A nanobody against a putative Se/S carrier protein-like domain

The target is the putative Se/S carrier protein-like domain-containing protein of Caminicella sporogenes.

Target sequence: MIAGQNAKYYLIVFNSKNHAYYLESILKKSGYNPKLINVPKYLSKHCSLGLIIYDENIVKFSIEKIEEKKLDIYKVYKYCFKNRKKIYEVIYKS

Starting nanobody, numbered sequentially rather than by an antibody scheme: EVQLQASGGGLVQAGGSLRLSCAASRSLSEFIRMGWYRQAPGKQRELVASIAVFDVTRYPDSVKGRFAISRDNAENTVYLQMNSLKPEDTAVYYCNTEDADSRQFWGQGTQVTVSS

Structure prediction before any mutation:
Amino acid sequence: MIAGQNAKYYLIVFNSKNHAYYLESILKKSGYNPKLINVPKYLSKHCSLGLIIYDENIVKFSIEKIEEKKLDIYKVYKYCFKNRKKIYEVIYKS
Amino acid sequence: EVQLQASGGGLVQAGGSLRLSCAASRSLSEFIRMGWYRQAPGKQRELVASIAVFDVTRYPDSVKGRFAISRDNAENTVYLQMNSLKPEDTAVYYCNTEDADSRQFWGQGTQVTVSS
């Protein structure tokens, strides 16, 4: 069982693999080690890389960098339970 | 479907302040981005301020430090606080929202005129 109703994470899906690596590098330099994944087909337009982030403050920082540096992303998803189902909700896109 | 009502524009002397309001007909939580744009005669519409998820804000250099975007989810209203106004800020100001499906909604403009 997922630990309580607070078990959630965020997934940033990139259109550019180079931009995924770039943001990963920035986050590591700031002291956060995100999980880099190959994104499942139903969550991406192409074969794409994504970053999994659990900390909302890190998601906020990431979106700030995406806007500042005009990083090429597809979508940012919030993974959570809704009506007893596991759902990826879109919360941001370029 | 989505209606945006912008207000708060007017005539103000240089150095003055104005606060623009944009009341939405829907909960602000339905949008992934909200913002203010402006258009002066003969110029292209330009972004003035945006606010995204987690209150991530963005401003062009021309207004950074002088303008502040904010929102009140209880009142379904987005604000633009404009301080230290200059004559070059004279324009029609438009509020805009974007939902998760990339649909954009625009309010009617409100005129801001800054006299020297």

Nothing here comes from an experiment: all structures and effects on binding are computed predictions.

The first variant combines V56Y, R58Y and S102P in the nanobody. In CDR2, V56 lies against the target's I63 and E64, and R58 rests on the target's E67 and hydrogen-bonds to its backbone; in CDR3, S102 hydrogen-bonds to the target's K93. The variant ranks far lower than the starting design, which remains the parent, and has no reliable placement on the target. Crowding by two aromatic rings or the loss of hydrogen bonds could be responsible.

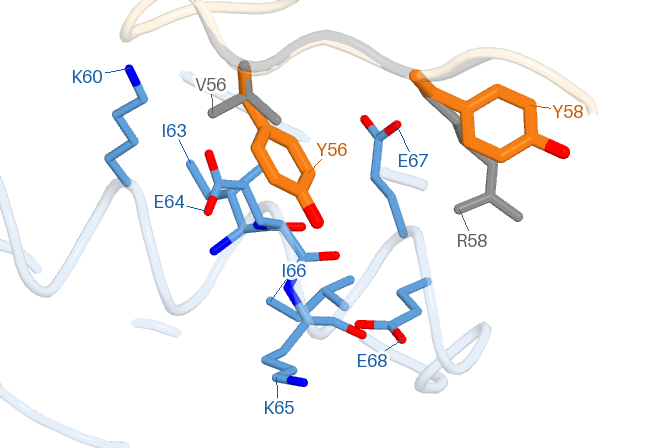
V56Y and R58Y laid onto the parent's pose near target I63, E64 and E67, with old side chains gray, new ones orange and target residues blue. Here and below, any dashes link polar atoms that lie close in one sampled model; only those that persist from model to model count as bonds in the text.

V56T on its own replaces one methyl group with a hydroxyl in the valine that meets the target's I63 and E64. It is computed to be strongly unfavorable, leaving the binding mode uncertain. Threonine has nearly the shape of valine, so polarity is the likely problem: a hydroxyl held against an isoleucine gives up water without gaining a partner.

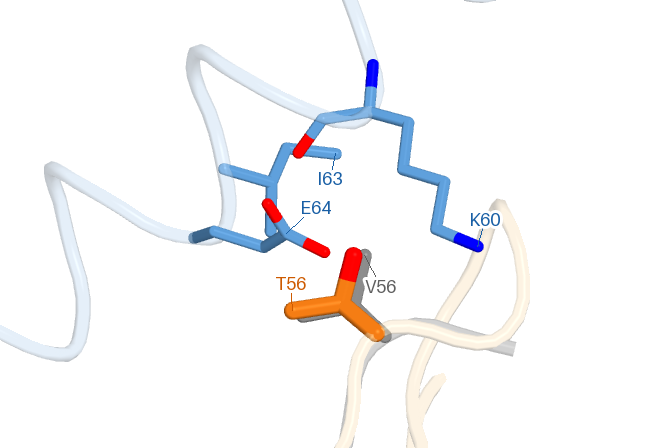
V56T laid onto the parent's pose beside target K60, I63 and E64.

V53D alters a CDR2 valine that sits on the target's strand residues I91 and Y92. This variant ranks far lower, and no dependable complex emerges. A carboxylate is costly to strip of water, and these two side chains probably offer little in return.

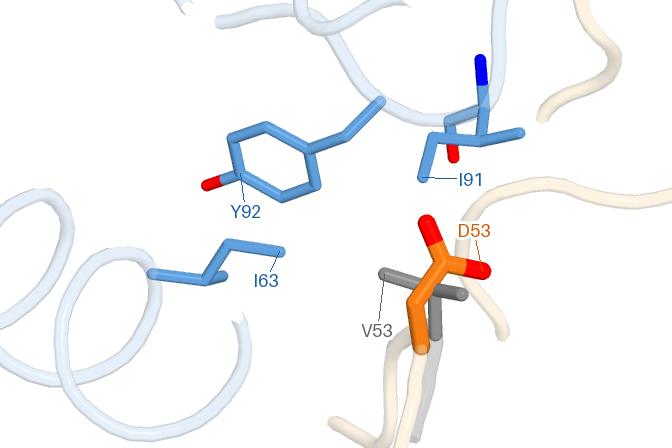
V53D laid onto the parent's pose near target I63, I91 and Y92.

F54H and R58N come together. F54, in CDR2, fills a site formed by the target's Y10 and I91 on the strand side and E56, V59, K60 and I63 on the helix side, while R58 contacts the target's E67. The pair is computed to be highly unfavorable, with no trustworthy pose. The smaller, polar ring of histidine may suit the site poorly, although the second mutation prevents a firm assignment.

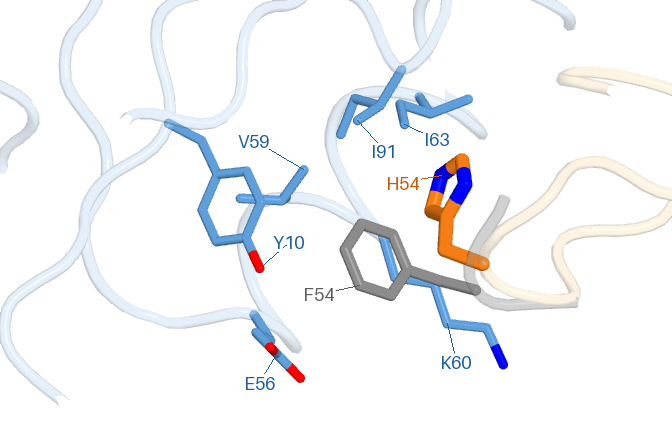
F54H laid onto the parent's pose among target Y10, V59, I63 and I91.

F54L changes only the phenylalanine between the target's helix and strands. The variant falls far below the parent in rank and cannot be docked with confidence. Leucine is also hydrophobic, which suggests that the site depends on the size and flat shape of the ring as well.

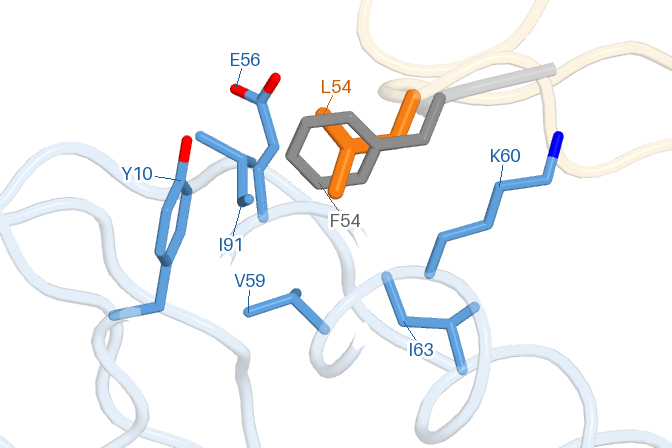
F54L with target Y10, E56, V59, K60, I63 and I91.

The next variant carries I32F, R58Y and S102G. I32, in CDR1, lies along the target's I91, Y92 and K93, and R58 and S102 hydrogen-bond to the target's E67 and K93, respectively. It ranks much lower, and its position on the target is unresolved. The phenyl ring may be too bulky for the strand surface, but the other two mutations could also account for the result.

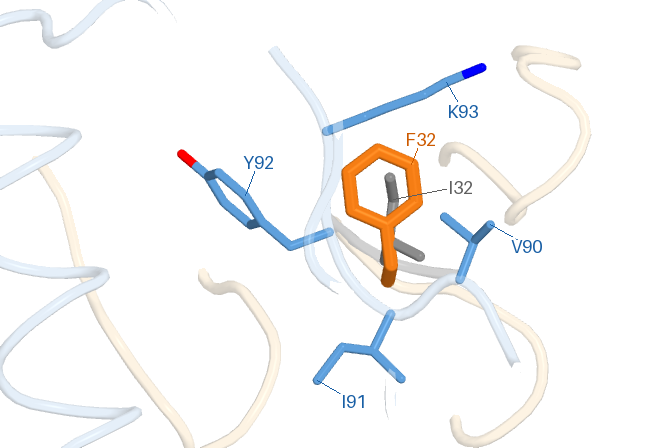
I32F beside target V90, I91, Y92 and K93.

I32A and R33L change neighbors in CDR1, the first covering the target's I91 to K93 and the second hydrogen-bonding to the backbone of that lysine. Together they are computed to be very unfavorable, and no credible pose results. Alanine offers little packing surface and a leucine side chain cannot hydrogen-bond, so both holds on the strand may be weakened.

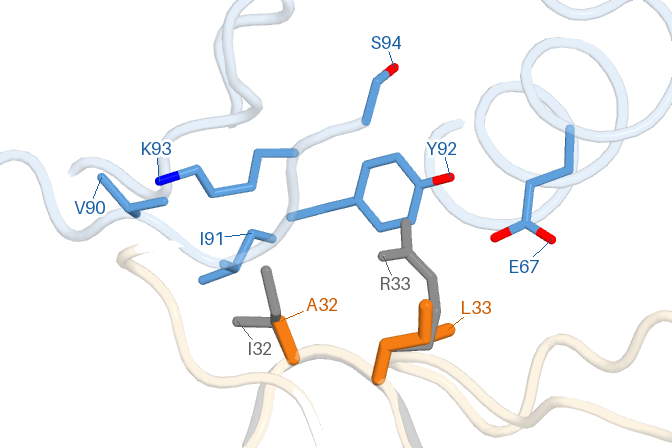
I32A and R33L laid onto the parent's pose near target V90 to S94.

I32V, S50K and V53A are introduced together. I32 and V53 both touch the target's I91 and Y92, whereas S50, in CDR2, has no lasting contact. The variant ranks higher and becomes the parent. K50 forms a salt bridge with the target's E67, V32 lies on the target's V90, I91 and K93, and A53 keeps the contact with I91. The new charge pair is a plausible source of the gain, and the two smaller, still nonpolar side chains may let the loops settle better, but no mutation is tested separately.

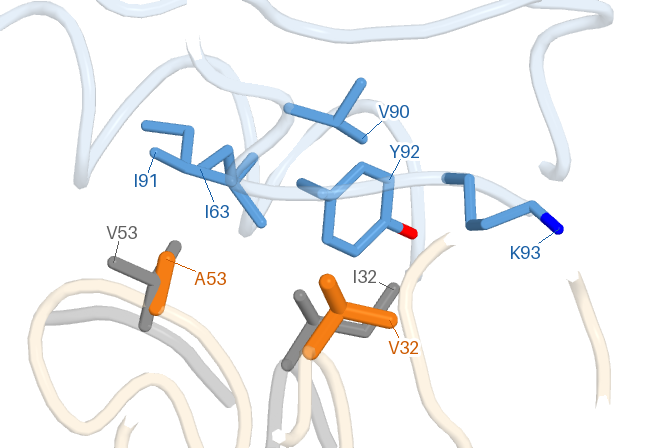
I32V and V53A with target V90, I91, Y92 and K93.

V56I and R58S follow. In the new parent, V56 touches the target's K60, I63 and E64, and R58 leans on the target's E67. This pair ranks lower. I56 reaches the same three residues as valine, while S58 has no persistent contact. The extra carbon thus finds no new partner, and the lost packing at 58 may explain the decline.

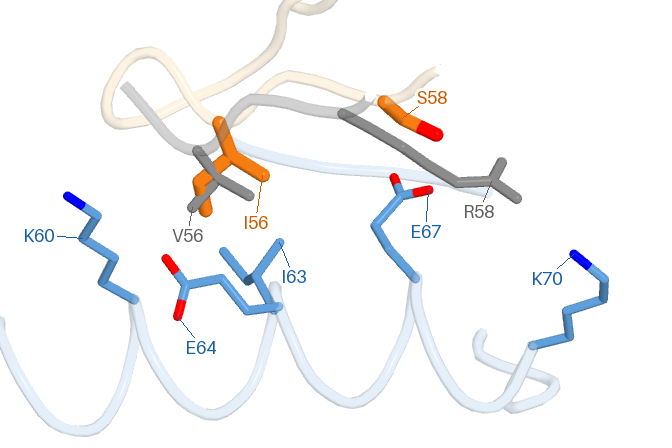
V56I and R58S near target K60, I63, E64 and E67.

A100P changes a CDR3 alanine that touches the target's V90 and makes a backbone hydrogen bond to its K93. The ranking is essentially unchanged, and the parent is retained. Proline preserves both contacts, so the loop appears to accommodate the ring without profiting from it.

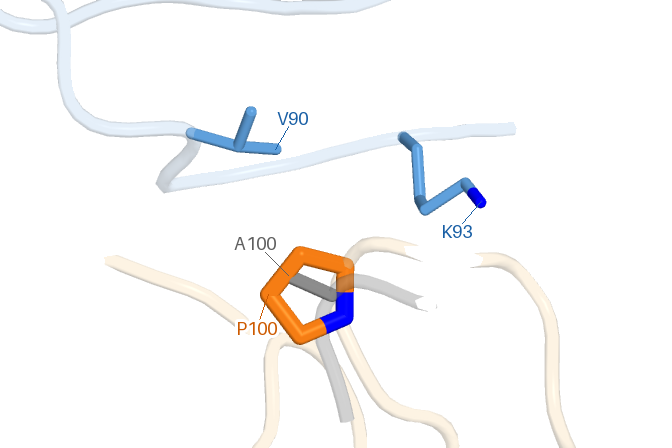
A100P beside target V90 and K93.

F54I puts a β-branched side chain in place of the ring that spans the target's helix and strands. The mutation is computed to be unfavorable. I54 still touches the target's E56, V59, K60 and I91 but no longer reaches Y10 or I63. Nearby, the nanobody's A52 loses the target's Y92, and V56 loses E64. Incomplete filling of this site seems to disturb the seating of the surrounding loop.

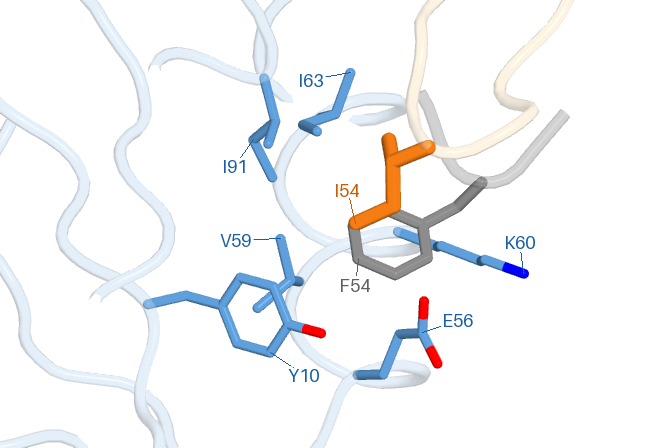
F54I with target Y10, E56, V59, K60, I63 and I91.

F54Y is combined with D101Y and S102R. Besides the enclosed phenylalanine, these replace an aspartate that only grazes the target's K93 and the serine that hydrogen-bonds to it. The variant ranks far lower, with no well-defined complex. The site at 54 may lack room for a hydroxyl, and exchanging a negative charge in CDR3 for a positive one may repel the lysine; the two explanations cannot be separated.

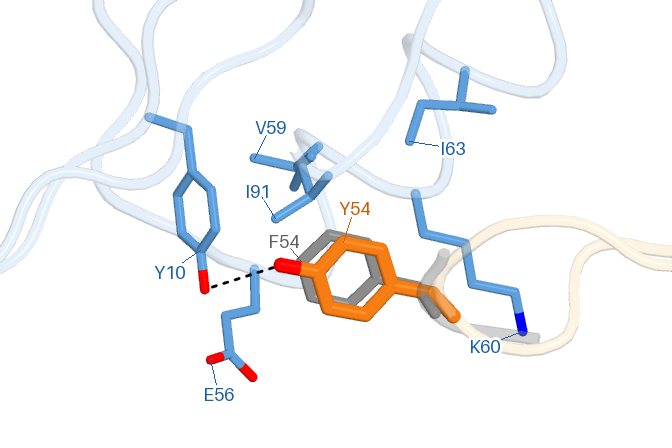
F54Y among target Y10, V59, K60, I63 and I91.

A53G and R58Q alter CDR2 residues that rest on the target's I91 and E67, respectively. The computed effect is strongly unfavorable, and the docking becomes uncertain. Glycine removes the only side-chain carbon at 53 and makes the backbone more flexible, which could unsettle the adjacent F54, though the glutamine may share responsibility.

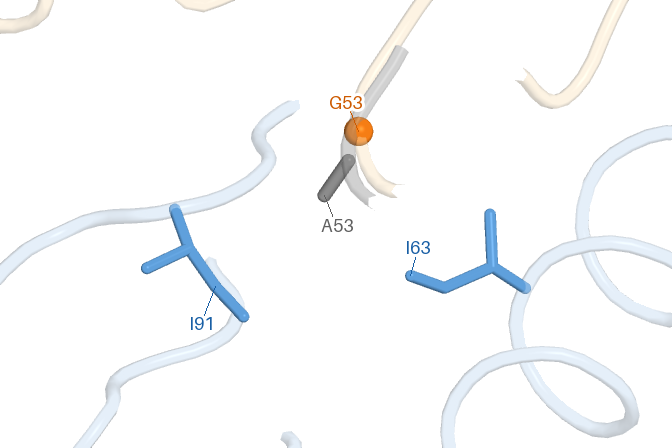
A53G near target I63 and I91.

F54I returns alongside D55S and D99N. Unlike the well-enclosed F54, D55 has no stable contact, and D99 just brushes the target's K93. The variant ranks far below the parent and lacks a convincing pose. Since F54I alone costs less, the other mutations seem to add to the penalty, perhaps by changing loop conformation or removing negative charge near the target's lysines.

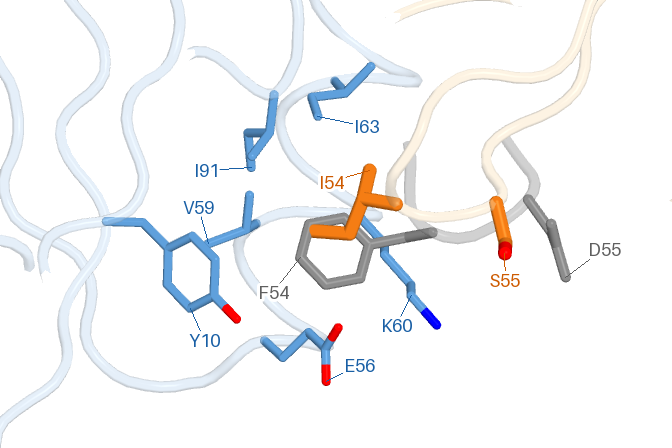
F54I and D55S near target Y10, E56, K60 and I63.

R58T and Q104N replace the arginine lying on the target's E67 and a CDR3 glutamine with no regular contact. The pair is computed to be favorable, and both mutations pass into the new parent. T58 makes only a glancing contact with E67, and N104 stays clear of the target. Meanwhile the nanobody's A53 loses the target's I91, and V56 loses K60. These contacts do not explain the gain, and neither mutation can be credited alone.

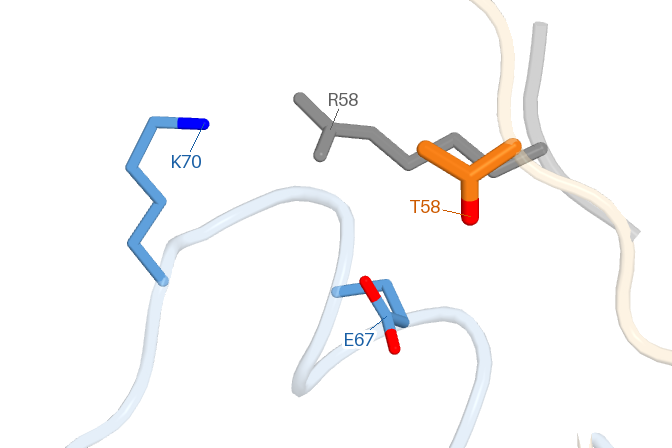
R58T near target E67 and K70.

A52V adds two methyl groups to the CDR2 residue that faces the target's Y92. The variant ranks far higher and takes over as the parent. V52 keeps the tyrosine contact, while A53 regains the target's I91 and V56 regains its K60. Valine probably fills space that alanine leaves open and steadies the loop, so that its neighbors also pack better.

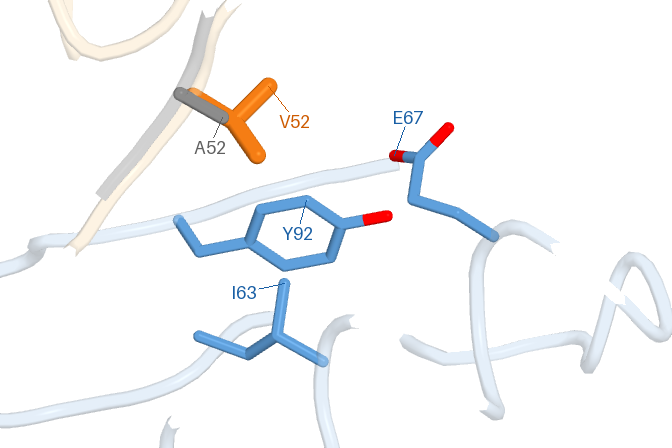
A52V with target I63, E67 and Y92.

F54P and S102N change the ring between the target's helix and strands and the serine bonded to its K93. This combination ranks much lower. N102 maintains the hydrogen bond and the nanobody's E98 gains packing against K93, but P54 touches only the target's K60. The emptied hydrophobic site is the likeliest cause.

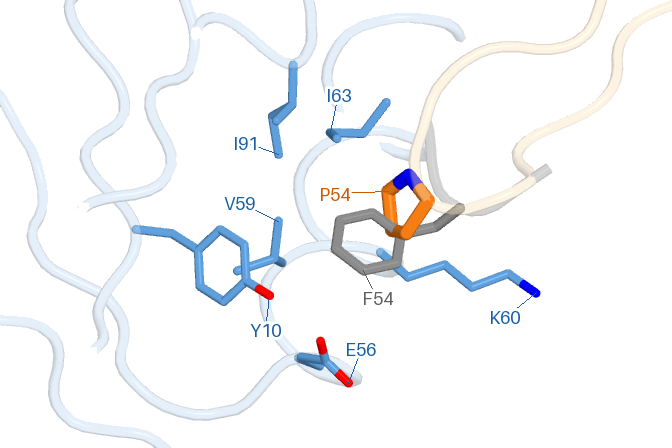
F54P with target Y10, E56, V59, K60, I63 and I91.

A53P, F54G and D99E affect the alanine on the target's I91, the neighboring phenylalanine, and the aspartate at the fringe of the target's K93. They are computed to be highly unfavorable, and no reliable binding mode is found. Removing the ring altogether could suffice, given the other results at 54, and proline may also distort the loop.

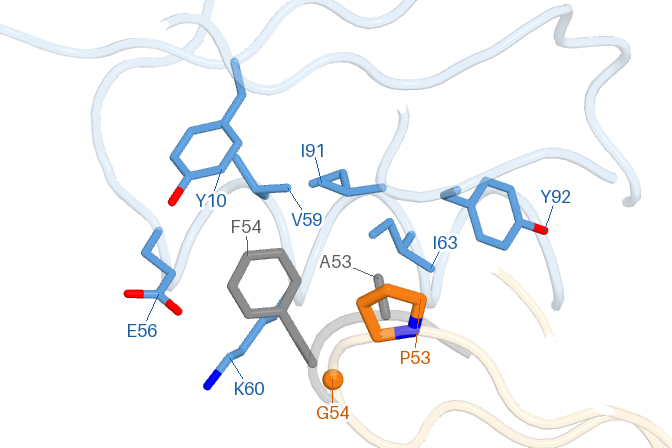
F54G and A53P near target Y10, I63, I91 and Y92.

V32T, K50G and S102R replace the valine on the target's V90, I91 and K93, the lysine paired with its E67, and the serine bonded to its K93. The variant ranks far lower. T32 only skims I91, and G50 loses the salt bridge, although the nanobody's R33 now pairs with E67. R102 packs against K93 and hydrogen-bonds to the backbone of the target's S94, and A100 gains a backbone bond to K93. However, R102 brings a positive charge close to that lysine, and the nanobody's E98 loses its salt bridge to it. Poorer packing and less favorable electrostatics appear to outweigh the new bonds.

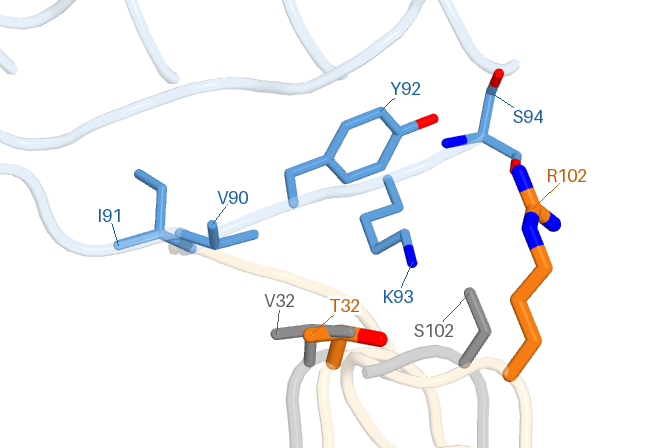
V32T and S102R beside target V90, I91, Y92, K93 and S94.

The best design overall is the A52V variant, which carries I32V, S50K, A52V, V53A, R58T and Q104N. It ranks far higher than the starting design, and its interface is predicted with confidence.

Final sequence: EVQLQASGGGLVQAGGSLRLSCAASRSLSEFVRMGWYRQAPGKQRELVAKIVAFDVTTYPDSVKGRFAISRDNAENTVYLQMNSLKPEDTAVYYCNTEDADSRNFWGQGTQVTVSS

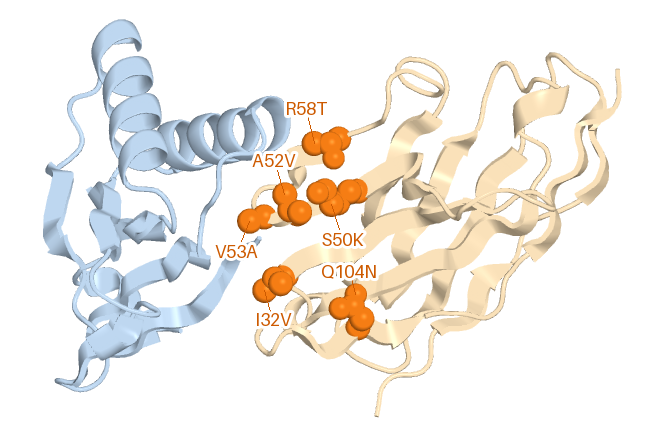
The final complex, with the target pale blue, the nanobody pale orange and side chains that differ from the start as orange spheres.

For this target, the predictions favor an interface carried by CDR2, with phenylalanine at 54 filling the site between the target's Y10, I91 and helix residues E56 to I63. Every variant that replaces it ranks lower, even with another hydrophobic residue. Around it they favor compact nonpolar side chains: valine at 52 on the target's Y92, alanine at 53 on I91, valine at 56 on K60, I63 and E64, and valine at 32 on V90, I91 and K93. The clearest single gain comes from valine at 52, while alanine and proline serve about equally at 100, beside the target's V90.

At the edges, the favored design pairs its K50 with the target's E67, rests T58 on that same glutamate, and meets the target's K93 with a salt bridge from E98 and a hydrogen bond from S102. The predictions argue against a charged residue like aspartate at 53 or a polar one at 56. More tentatively, since the evidence comes from combined mutations, they also disfavor bulky rings at 32, 56 and 58, glycine or proline at 53, and positive charge next to the target's K93.